# Reshaping an antibody Fv against glutaredoxin

The target is a glutaredoxin from the Terrabacteria group: MKLELFYKESCPYCQKVLRFMEMNKIDDVELKDIVANPEFRDTLVEVGGKGQVPCLFIDSKPMYESMDIIKFLKERLN

The starting Fv, numbered sequentially along each chain, is: VH: DVQLQESGPSLVKPSQTLSLTCSVTGDSHVLKLASWIRKFPGNRLEYMGYVIYDGSAFYNPSLKSRISITRDTSKNQYYLDLNSVTTEDTATYYCANYNQGYWGQGTLVTVSA VL: DIVLTQSPATLSVTPGNSVSLSCRASQSVDFALHWYQQKSHESPRLLIKYADNLASGIPSRFSGSGSGTDFTLSINSVETEDFGMYFCQQDKGIIDTFGGGTKLEIK

The predicted pose of the binder on its target:
Amino acid sequence: MKLELFYKESCPYCQKVLRFMEMNKIDDVELKDIVANPEFRDTLVEVGGKGQVPCLFIDSKPMYESMDIIKFLKERLN
Amino acid sequence: DVQLQESGPSLVKPSQTLSLTCSVTGDSHVLKLASWIRKFPGNRLEYMGYVIYDGSAFYNPSLKSRISITRDTSKNQYYLDLNSVTTEDTATYYCANYNQGYWGQGTLVTVSA
Amino acid sequence: DIVLTQSPATLSVTPGNSVSLSCRASQSVDFALHWYQQKSHESPRLLIKYADNLASGIPSRFSGSGSGTDFTLSINSVETEDFGMYFCQQDKGIIDTFGGGTKLEIK
């Protein structure tokens, strides 16, 4: 399963996801900063359907909304 | 490990600006976000706001017109400025690592004429 | 604005007995609720993260439960070092808020 989080630093709901990941030592999610790398924003719009962050790609399928993303990640903790 | 230490004046007069510094040592990852929380007499806690490494800040609406949270990443320092203080701003002020929930030791600031 | 109401305000307990502390949110915070302990003249210490996940280094006699609006911190067999203040904190809103606290004291 490939997990990619599309985000930007100035987004408060992105920070909620990043806080969850840091507090739970989640390190198997690839971080895609859409400000630092504009091509990630292009991928987010093209594949995800909209340029909204945070967005978690689960095997290239988009999941939006910070609390849904956090719930998904929480359920994967052993 | 991350260490956070608040510093600044312990006494401020009404109508002045309260200015505090948070110094951070340890893992540089912690320098991306810093938050300020205060504890009033009677143990009520208030989350004041936070600043992101790019300088963007998010404030408690109750403080928005009076508060500024800034940072200097070259010094690993974060700053709180609270304008136009009254005796109701007397509290213990804490800085904290937003992402990990670690708090500094706190500094008591008394606002008194 | 998400208001957290903690009850009771003060809880007296004899060491060895078990207690439960309540935190109720004015609107759903899902599981984005944390519990802190604060002893006199110390900084708050994280106990429980995201409703039920024990923080690193915290004794297993502490546990958390709940979701949505009703949350509980449980301490099984209270020890003398457990006396102090307990706060809940939500982090669903952009600005976090705290409960008013519960003081745990010796009976």
């Amino acid at each position: 399963m490939k997990l990619e989080l599309f985000y930007k630093e100035s987004c408060p709901y992105c920070q909620k996801v990043l806080r969850f990941m840091e507090m739970n030592k989640i390190d198997d999610v690839e971080l895609k900063d859409i400000v630092a790398n504009p091509e990630f924003r292009d991928t987010l719009v093209e594949v995800g359907g909209k340029g909204q962050v945070p967005c978690l790609f689960i095997d290239s399928k988009p999941m939006y909304e910070s609390m849904d993303i956090i719930k998904f990640l929480k359920e994967r903790l052993n | 490990d991350v260490q956070l230490q608040e510093s600044g004046p312990s006494l401020v007069k009404p109508s002045q600006t309260l200015s505090l510094t948070c110094s951070v040592t340890g893992d540089s990852h912690v320098l991306k976000l810093a938050s300020w929380i205060r504890k009033f007499p009677g143990n009520r806690l208030e989350y004041m706001g936070y600043v992101i490494y790019d300088g963007s800040a998010f404030y408690n609406p109750s403080l928005k017109s009076r508060i500024s949270i800034t940072r200097d990443t070259s010094k690993n320092q974060y700053y709180l400025d609270l304008n136009s203080v009254t005796t109701e701003d007397t509290a213990t002020y804490y800085c904290a690592n937003y992402n990990q929930g670690y708090w500094g030791q706190g500094t008591l600031v008394t606002v008194s004429a | 604005d998400i208001v957290l109401t903690q009850s009771p305000a003060t809880l007296s307990v004899t060491p060895g007995n078990s207690v439960s502390l309540s935190c109720r949110a004015s609107q759903s915070v899902d599981f984005a609720l944390h519990w802190y302990q604060q002893k006199s003249h110390e900084s708050p210490r994280l106990l429980i993260k995201y409703a039920d996940n024990l923080a690193s280094g915290i004794p297993s006699r502490f546990s958390g439960s709940g979701s949505g609006t009703d949350f509980t911190l449980s301490i099984n067999s209270v020890e003398t070092e457990d006396f102090g203040m307990y706060f809940c904190q939500q982090d669903k809103g952009i600005i976090d808020t705290f409960g008013g606290g519960t003081k745990l004291e010796i009976k």

Every structure and outcome here is a computed prediction, not a laboratory measurement.

## Heavy CDR3 and the surrounding loops

Up, down or flat: where does heavy Y98W take predicted binding? Flat, so the parent sequence stays. In CDR3, heavy Tyr98 hydrogen-bonds to target Lys16, lies against target Arg19 and also makes a backbone hydrogen bond with that arginine. Tryptophan loses both bonds but covers target Arg19 and Met23. The broader ring may make up for the missing polar contacts.

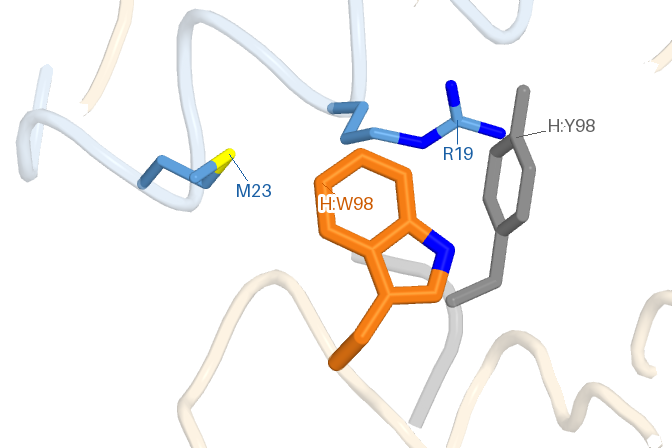
Heavy Y98W near target Arg19 and Met23, with the old binder laid onto the new pose, the old side chain gray, the new one orange and target residues blue. Only one of the repeated predictions is pictured each time, with dashes for its possible hydrogen bonds; some don't hold up in repeat predictions, and the text doesn't count them.

Is light F31W with light Y50R bad news for binding? Yes, predicted binding suffers badly. Light Phe31, in CDR1, rests on target Ile70, Lys71 and Lys74. Light Tyr50, in CDR2, covers target Phe20 and Met23 and hydrogen-bonds to the Phe20 backbone. The variant has no reliable pose, and either the larger ring or the new charge could be responsible.

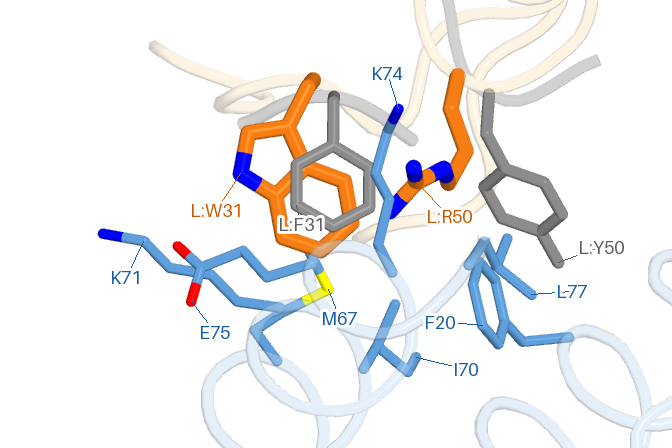
Light F31W and Y50R, overlaid on the earlier pose, near target Phe20, Ile70, Lys71 and Lys74.

Should heavy Y98K go into affinity maturation? No, it is predicted to undermine binding severely, and no convincing complex emerges. Lysine removes the ring and would bring a positive charge toward target Lys16 and Arg19. Since tryptophan is tolerated here, an aromatic face probably matters more than tyrosine's hydroxyl.

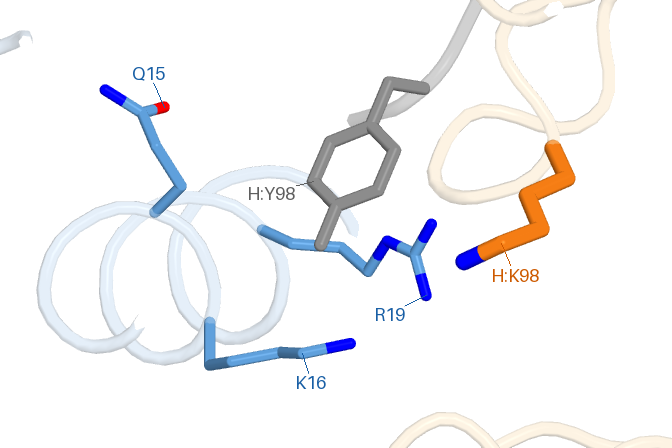
Heavy Y98K, overlaid on the earlier pose, near target Gln15, Lys16 and Arg19.

Does heavy I52H with light D91W bind less well than the parent sequence? Yes, far less well in the prediction. Heavy Ile52, in CDR2, touches target Glu9. Light Asp91, in CDR3, forms a salt bridge with target Arg19 and a backbone hydrogen bond with target Lys16. Swapping that acid for a bulky ring is a plausible cause, but the pose is uncertain and histidine may contribute.

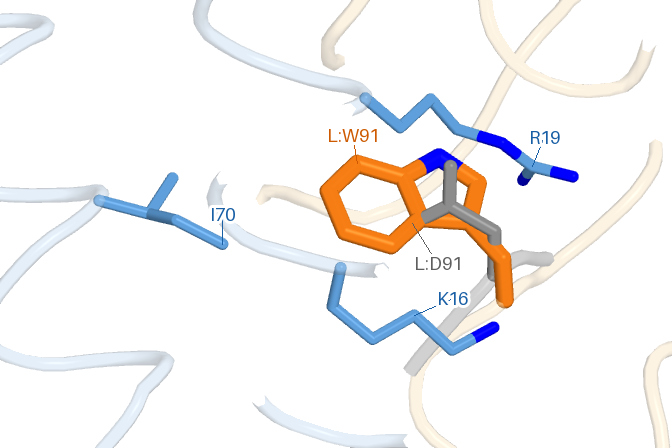
Light D91W, overlaid on the earlier pose, near target Lys16, Arg19 and Ile70.

Heavy N99L with light Y50D: keep or toss? Toss, as predicted binding falls sharply. Heavy Asn99, in CDR3, sits against target Arg19 and Glu22 and hydrogen-bonds to the glutamate. Leucine's side chain cannot make that bond, and aspartate offers no ring to target Phe20 and Met23. The variant finds no dependable placement, and the two effects cannot be separated.

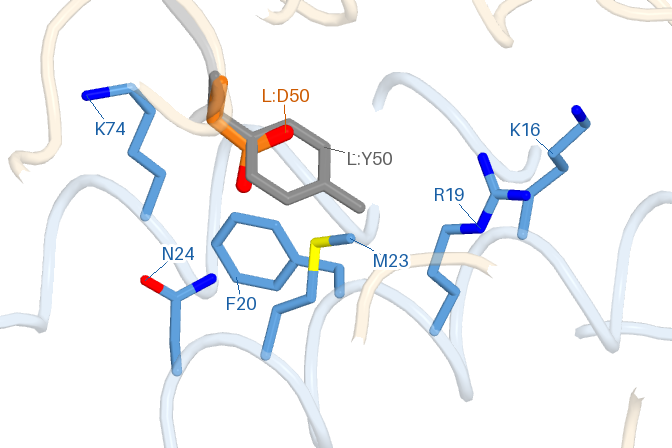
Light Y50D, overlaid on the earlier pose, near target Phe20, Met23 and Asn24.

Do heavy G101Y and light Y50F move predicted binding up, down or nowhere? Down. Heavy Gly101, in CDR3, only grazes target Met23, whereas tyrosine settles against it. Light Phe50 still covers target Phe20 and Met23 but lacks the hydrogen bond to the target backbone. Heavy-chain contacts with target Glu9 and Gln15 also disappear, along with heavy Gln100's bond to target Glu22. Either replacement might shift the fit.

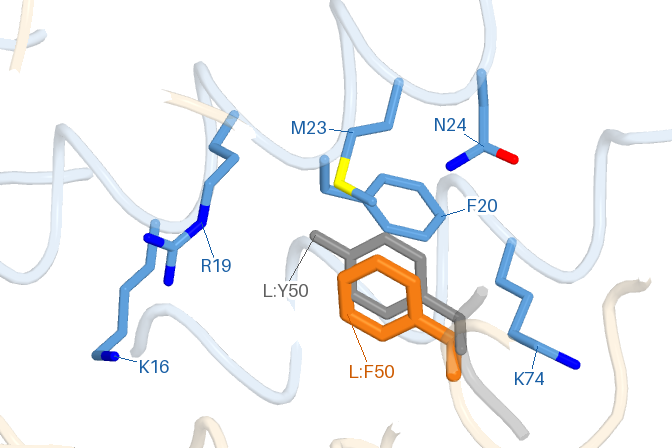
Light Y50F near target Phe20, Met23 and Asn24.

Is heavy N99D bad news? Yes, modelled binding suffers. Aspartate stays against target Arg19 but loses asparagine's hydrogen bond to target Glu22. The two side chains are nearly the same shape, so chemistry is the likely explanation: an amide can donate a hydrogen bond to glutamate, while a second negative charge repels it.

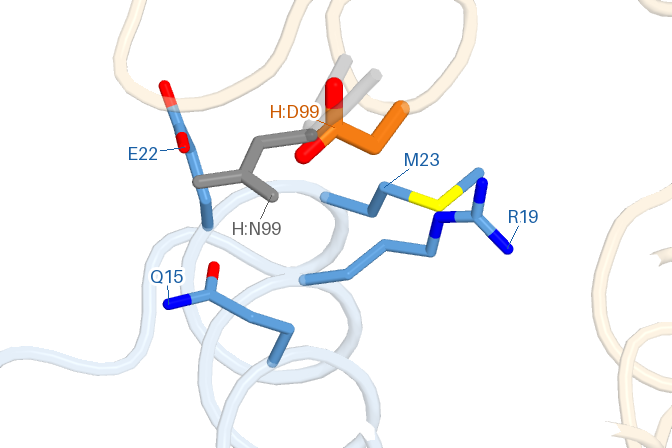
Heavy N99D among target Gln15, Arg19, Glu22 and Met23.

## The CDR1 loops and light framework

Does heavy L33A belong in the next round? No, it is expected to weaken binding greatly. Heavy Leu33, in CDR1, reaches target Gln15, and with the shorter alanine the complex cannot be placed with confidence. That contact also vanishes in the harmless Y98W variant, so its loss alone is a poor explanation. Leucine may additionally support the neighboring loops.

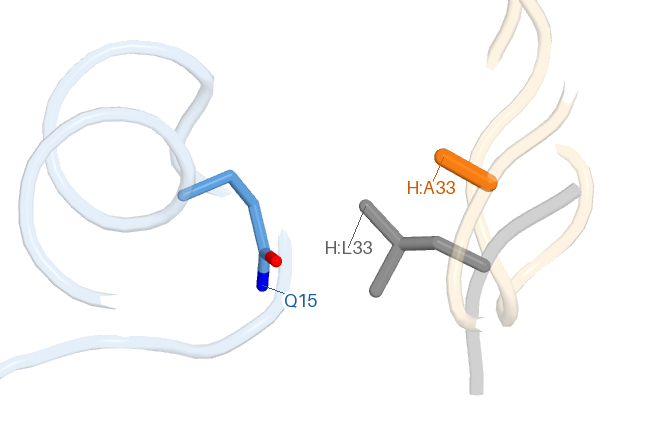
Heavy L33A beside target Gln15.

Does light A32L bind less well than the parent sequence? No, it is predicted to bind far better, and it becomes the new parent sequence. Both alanine and leucine at this CDR1 position touch target Met67, but leucine offers more nonpolar surface and probably fills the space more snugly. Elsewhere, heavy Ser56 meets target Ser10, while light Lys49's packing on target Met23 and light Tyr50's hydrogen bond drop out of this model.

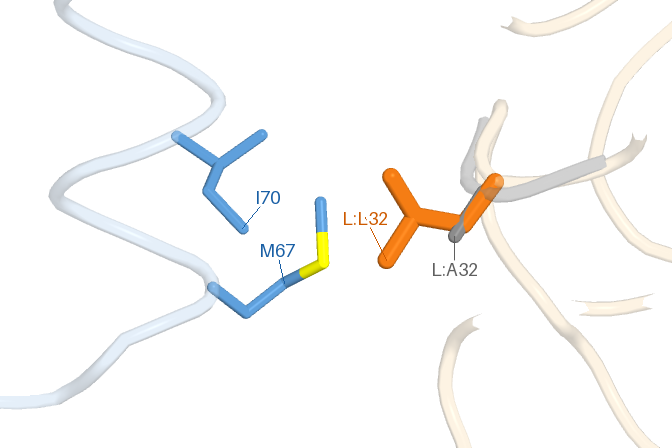
Light A32L near target Met67 and Ile70.

Keep or toss light K49E? Toss, because computed binding drops steeply. Light Lys49 is a framework residue that hydrogen-bonds to the backbone of target Met23. Glutamate touches the methionine but loses that bond. Backbone carbonyls near the end of a helix welcome a positive donor, which may explain why reversing the charge costs so much.

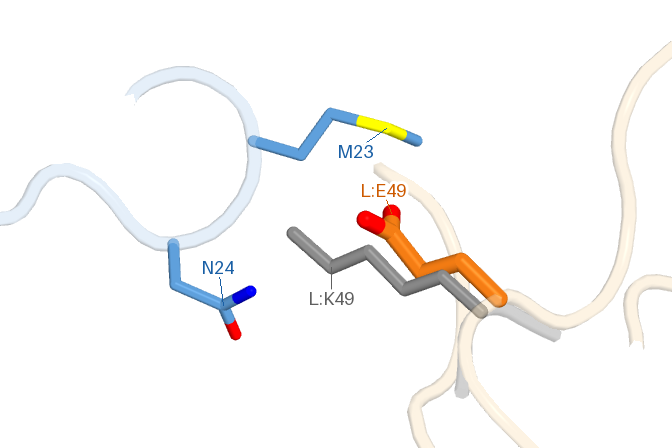
Light K49E near target Met23 and Asn24.

## Light CDR3 and the heavy-chain loops

Up, down or flat for light D91S? Predicted binding goes far down, leaving no trustworthy pose. Serine is small and polar, but it cannot replace aspartate's salt bridge with target Arg19. Both a small and a bulky neutral residue have now appeared here in poorly scoring variants, which suggests the negative charge itself matters.

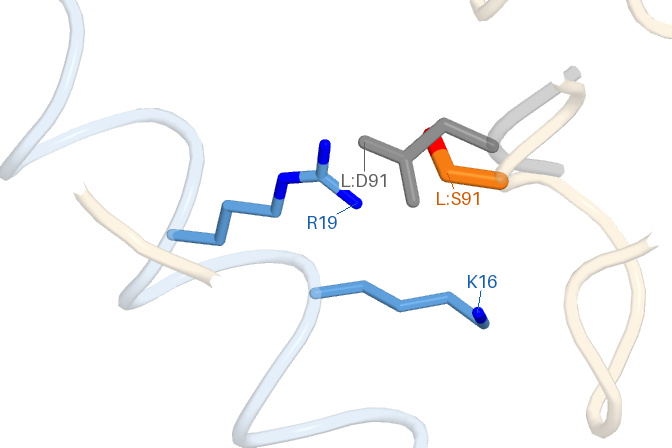
Light D91S near target Lys16 and Arg19.

Does heavy N99L with light K92F spell trouble? Yes, a large loss of binding is predicted. Heavy Leu99 lies against target Arg19 and Met23, giving up the hydrogen bond to target Glu22. In light CDR3, Lys92 only skims target Tyr13 and Lys16, while phenylalanine reaches target Met67. Losing the bond to Glu22 fits every result at heavy position 99, though phenylalanine could share the blame.

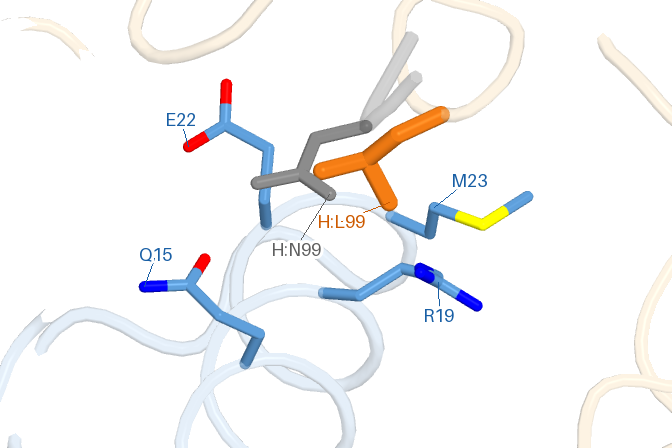
Heavy N99L among target Gln15, Arg19, Glu22 and Met23.

Should heavy I52T and Y53R go into affinity maturation? Yes, together they are predicted to boost binding, and both enter the parent sequence. In heavy CDR2, threonine keeps isoleucine's contact with target Glu9. Heavy Tyr53 touches and hydrogen-bonds to that glutamate, yet arginine hardly reaches it, and heavy Asp54 now brings a like charge close by. These contacts do not explain the gain. Arginine might ease the local negative charge from a distance, but neither replacement is tested alone.

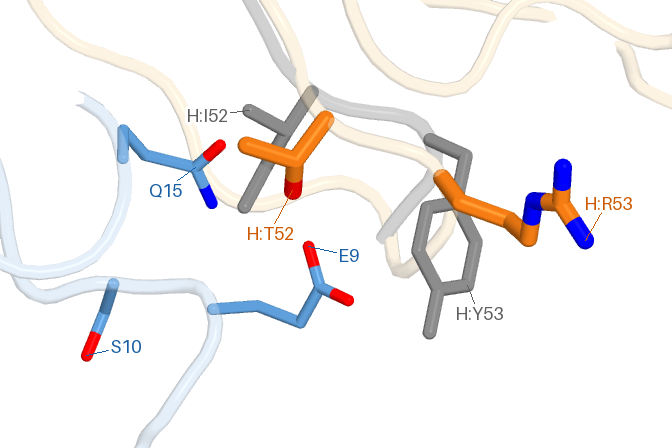
Heavy I52T and Y53R near target Glu9, Ser10 and Gln15.

Does light G93A with light I94V bind less well than the parent sequence? No, it is modelled to bind about as well, and the pair is not carried forward. Light Ala93 keeps glycine's backbone hydrogen bond to target Lys16, and light Val94 rests on target Pro12 and Tyr13 just as isoleucine does. This stretch of CDR3 appears to tolerate small changes in size.

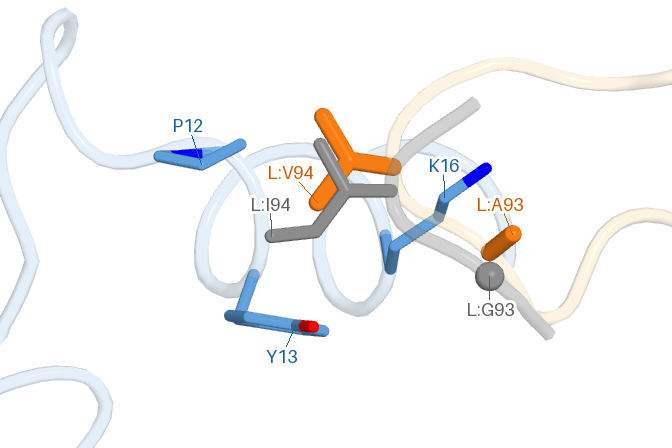
Light G93A and I94V near target Pro12, Tyr13 and Lys16.

Light D96Q: keep or toss? Toss, since predicted binding is much weaker. Light Asp96, in CDR3, forms salt bridges with both target Lys16 and Arg19, whereas glutamine makes only glancing contact with the arginine. Light Lys92 gains a backbone hydrogen bond to target Lys16, but heavy Leu33 and Gln100 lose their contacts. A neutral amide seems a poor substitute for an acid that holds two positive residues at once.

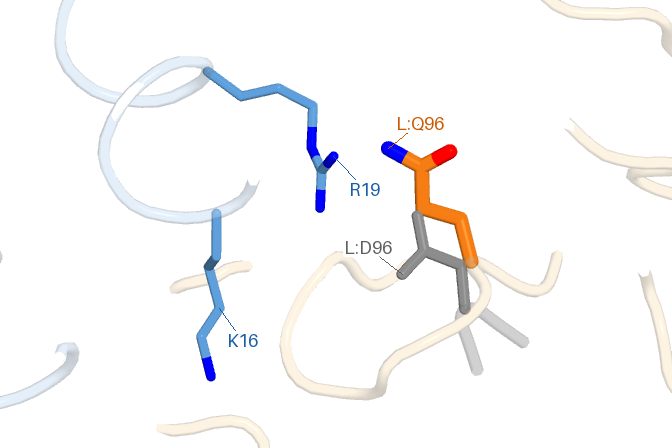
Light D96Q near target Lys16 and Arg19.

Which way does heavy T52V move predicted binding? It stays flat, and threonine remains. Valine has the same branched shape, with a methyl in place of the hydroxyl. It preserves the contact with target Glu9 and adds one with target Gln15. The hydroxyl therefore looks dispensable.

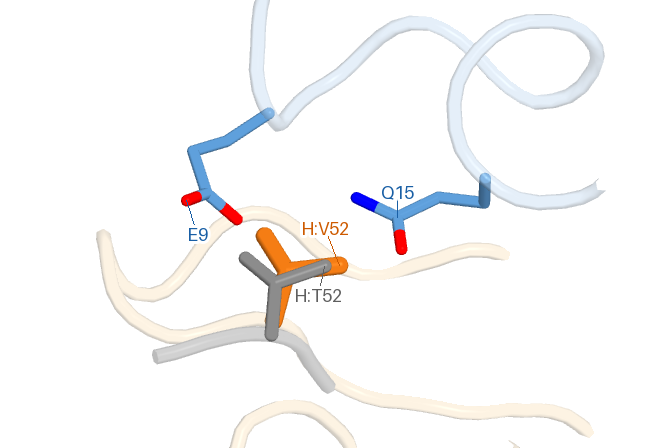
Heavy T52V near target Glu9 and Gln15.

## Light-chain aromatics at the target's helices

Is light Y50K bad news for binding? Yes, predicted binding suffers heavily, and the pose becomes uncertain. In the parent sequence, light Tyr50 covers target Phe20 and Met23 and again hydrogen-bonds to the Phe20 backbone. Lysine can donate a hydrogen bond, but its flexible, charged chain probably cannot stand in for a flat ring on this nonpolar patch. Arginine and aspartate may pose a similar problem in the earlier pairs.

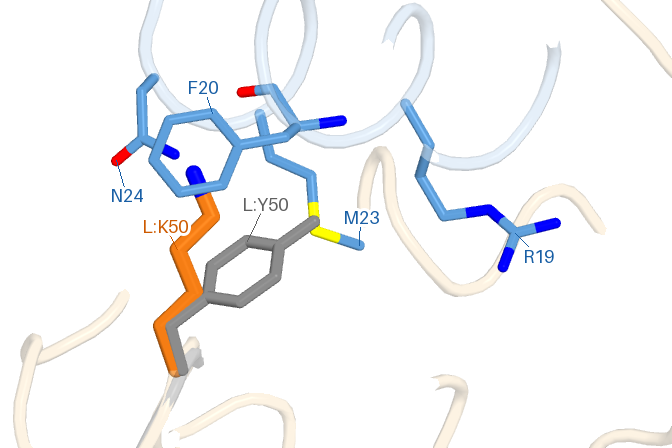
Light Y50K, overlaid on the earlier pose, near target Arg19, Phe20, Met23 and Asn24.

Should light F31Y advance to affinity maturation? No, it is predicted to undermine binding considerably. Light Phe31 now nestles against target Met67, Ile70, Lys71 and Lys74. Tyrosine gains a hydrogen bond to the Lys71 backbone but packs against only Ile70 and Lys74, and light Asp30 loses its salt bridge with target Lys71. Accommodating the hydroxyl may push the ring out of a close fit, at a cost the new bond does not repay.

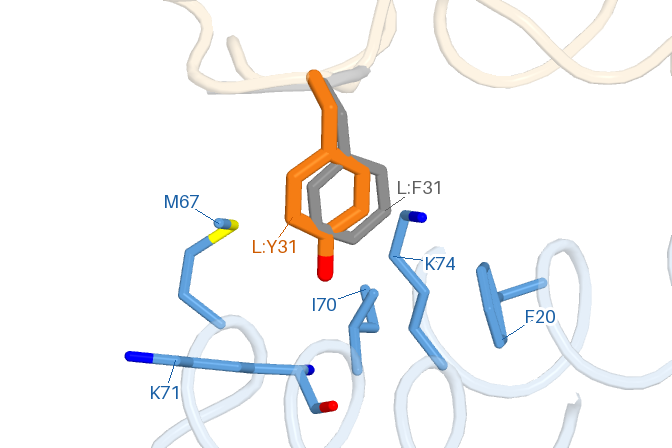
Light F31Y among target Phe20, Met67, Ile70, Lys71 and Lys74.

## The whole interface

The best design carries light A32L, heavy I52T and heavy Y53R. It has a confidently modelled interface and is predicted to bind far better than the starting Fv.

Its sequence is: VH: DVQLQESGPSLVKPSQTLSLTCSVTGDSHVLKLASWIRKFPGNRLEYMGYVTRDGSAFYNPSLKSRISITRDTSKNQYYLDLNSVTTEDTATYYCANYNQGYWGQGTLVTVSA VL: DIVLTQSPATLSVTPGNSVSLSCRASQSVDFLLHWYQQKSHESPRLLIKYADNLASGIPSRFSGSGSGTDFTLSINSVETEDFGMYFCQQDKGIIDTFGGGTKLEIK

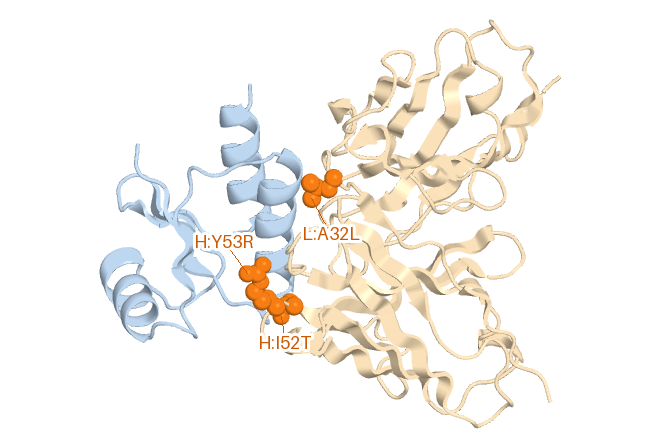
The final complex, with the target pale blue, the binder pale orange and side chains that differ from the start shown as orange spheres.

The predictions favor a binder that meets target Lys16 and Arg19 with acids at light positions 91 and 96 and an aromatic ring at heavy 98. Next door, target Glu22 suits neutral hydrogen-bond donors, supplied by heavy Asn99 and Gln100.

On the nonpolar surfaces, they favor leucine at light 32 against target Met67, phenylalanine at light 31 against target Met67 through Lys74, and tyrosine at light 50 over target Phe20 and Met23. Light Lys49 offers a donor to the target backbone, and heavy 33 prefers leucine to alanine. Near target Glu9, the favored combination is a small branched residue at heavy 52 with arginine at heavy 53, while light 93 and 94 allow conservative changes.

The predicted hazards are neutralizing either light CDR3 acid, placing like charges together, reversing the charge at light 49, trading an interface ring for a charged side chain and enlarging light Phe31.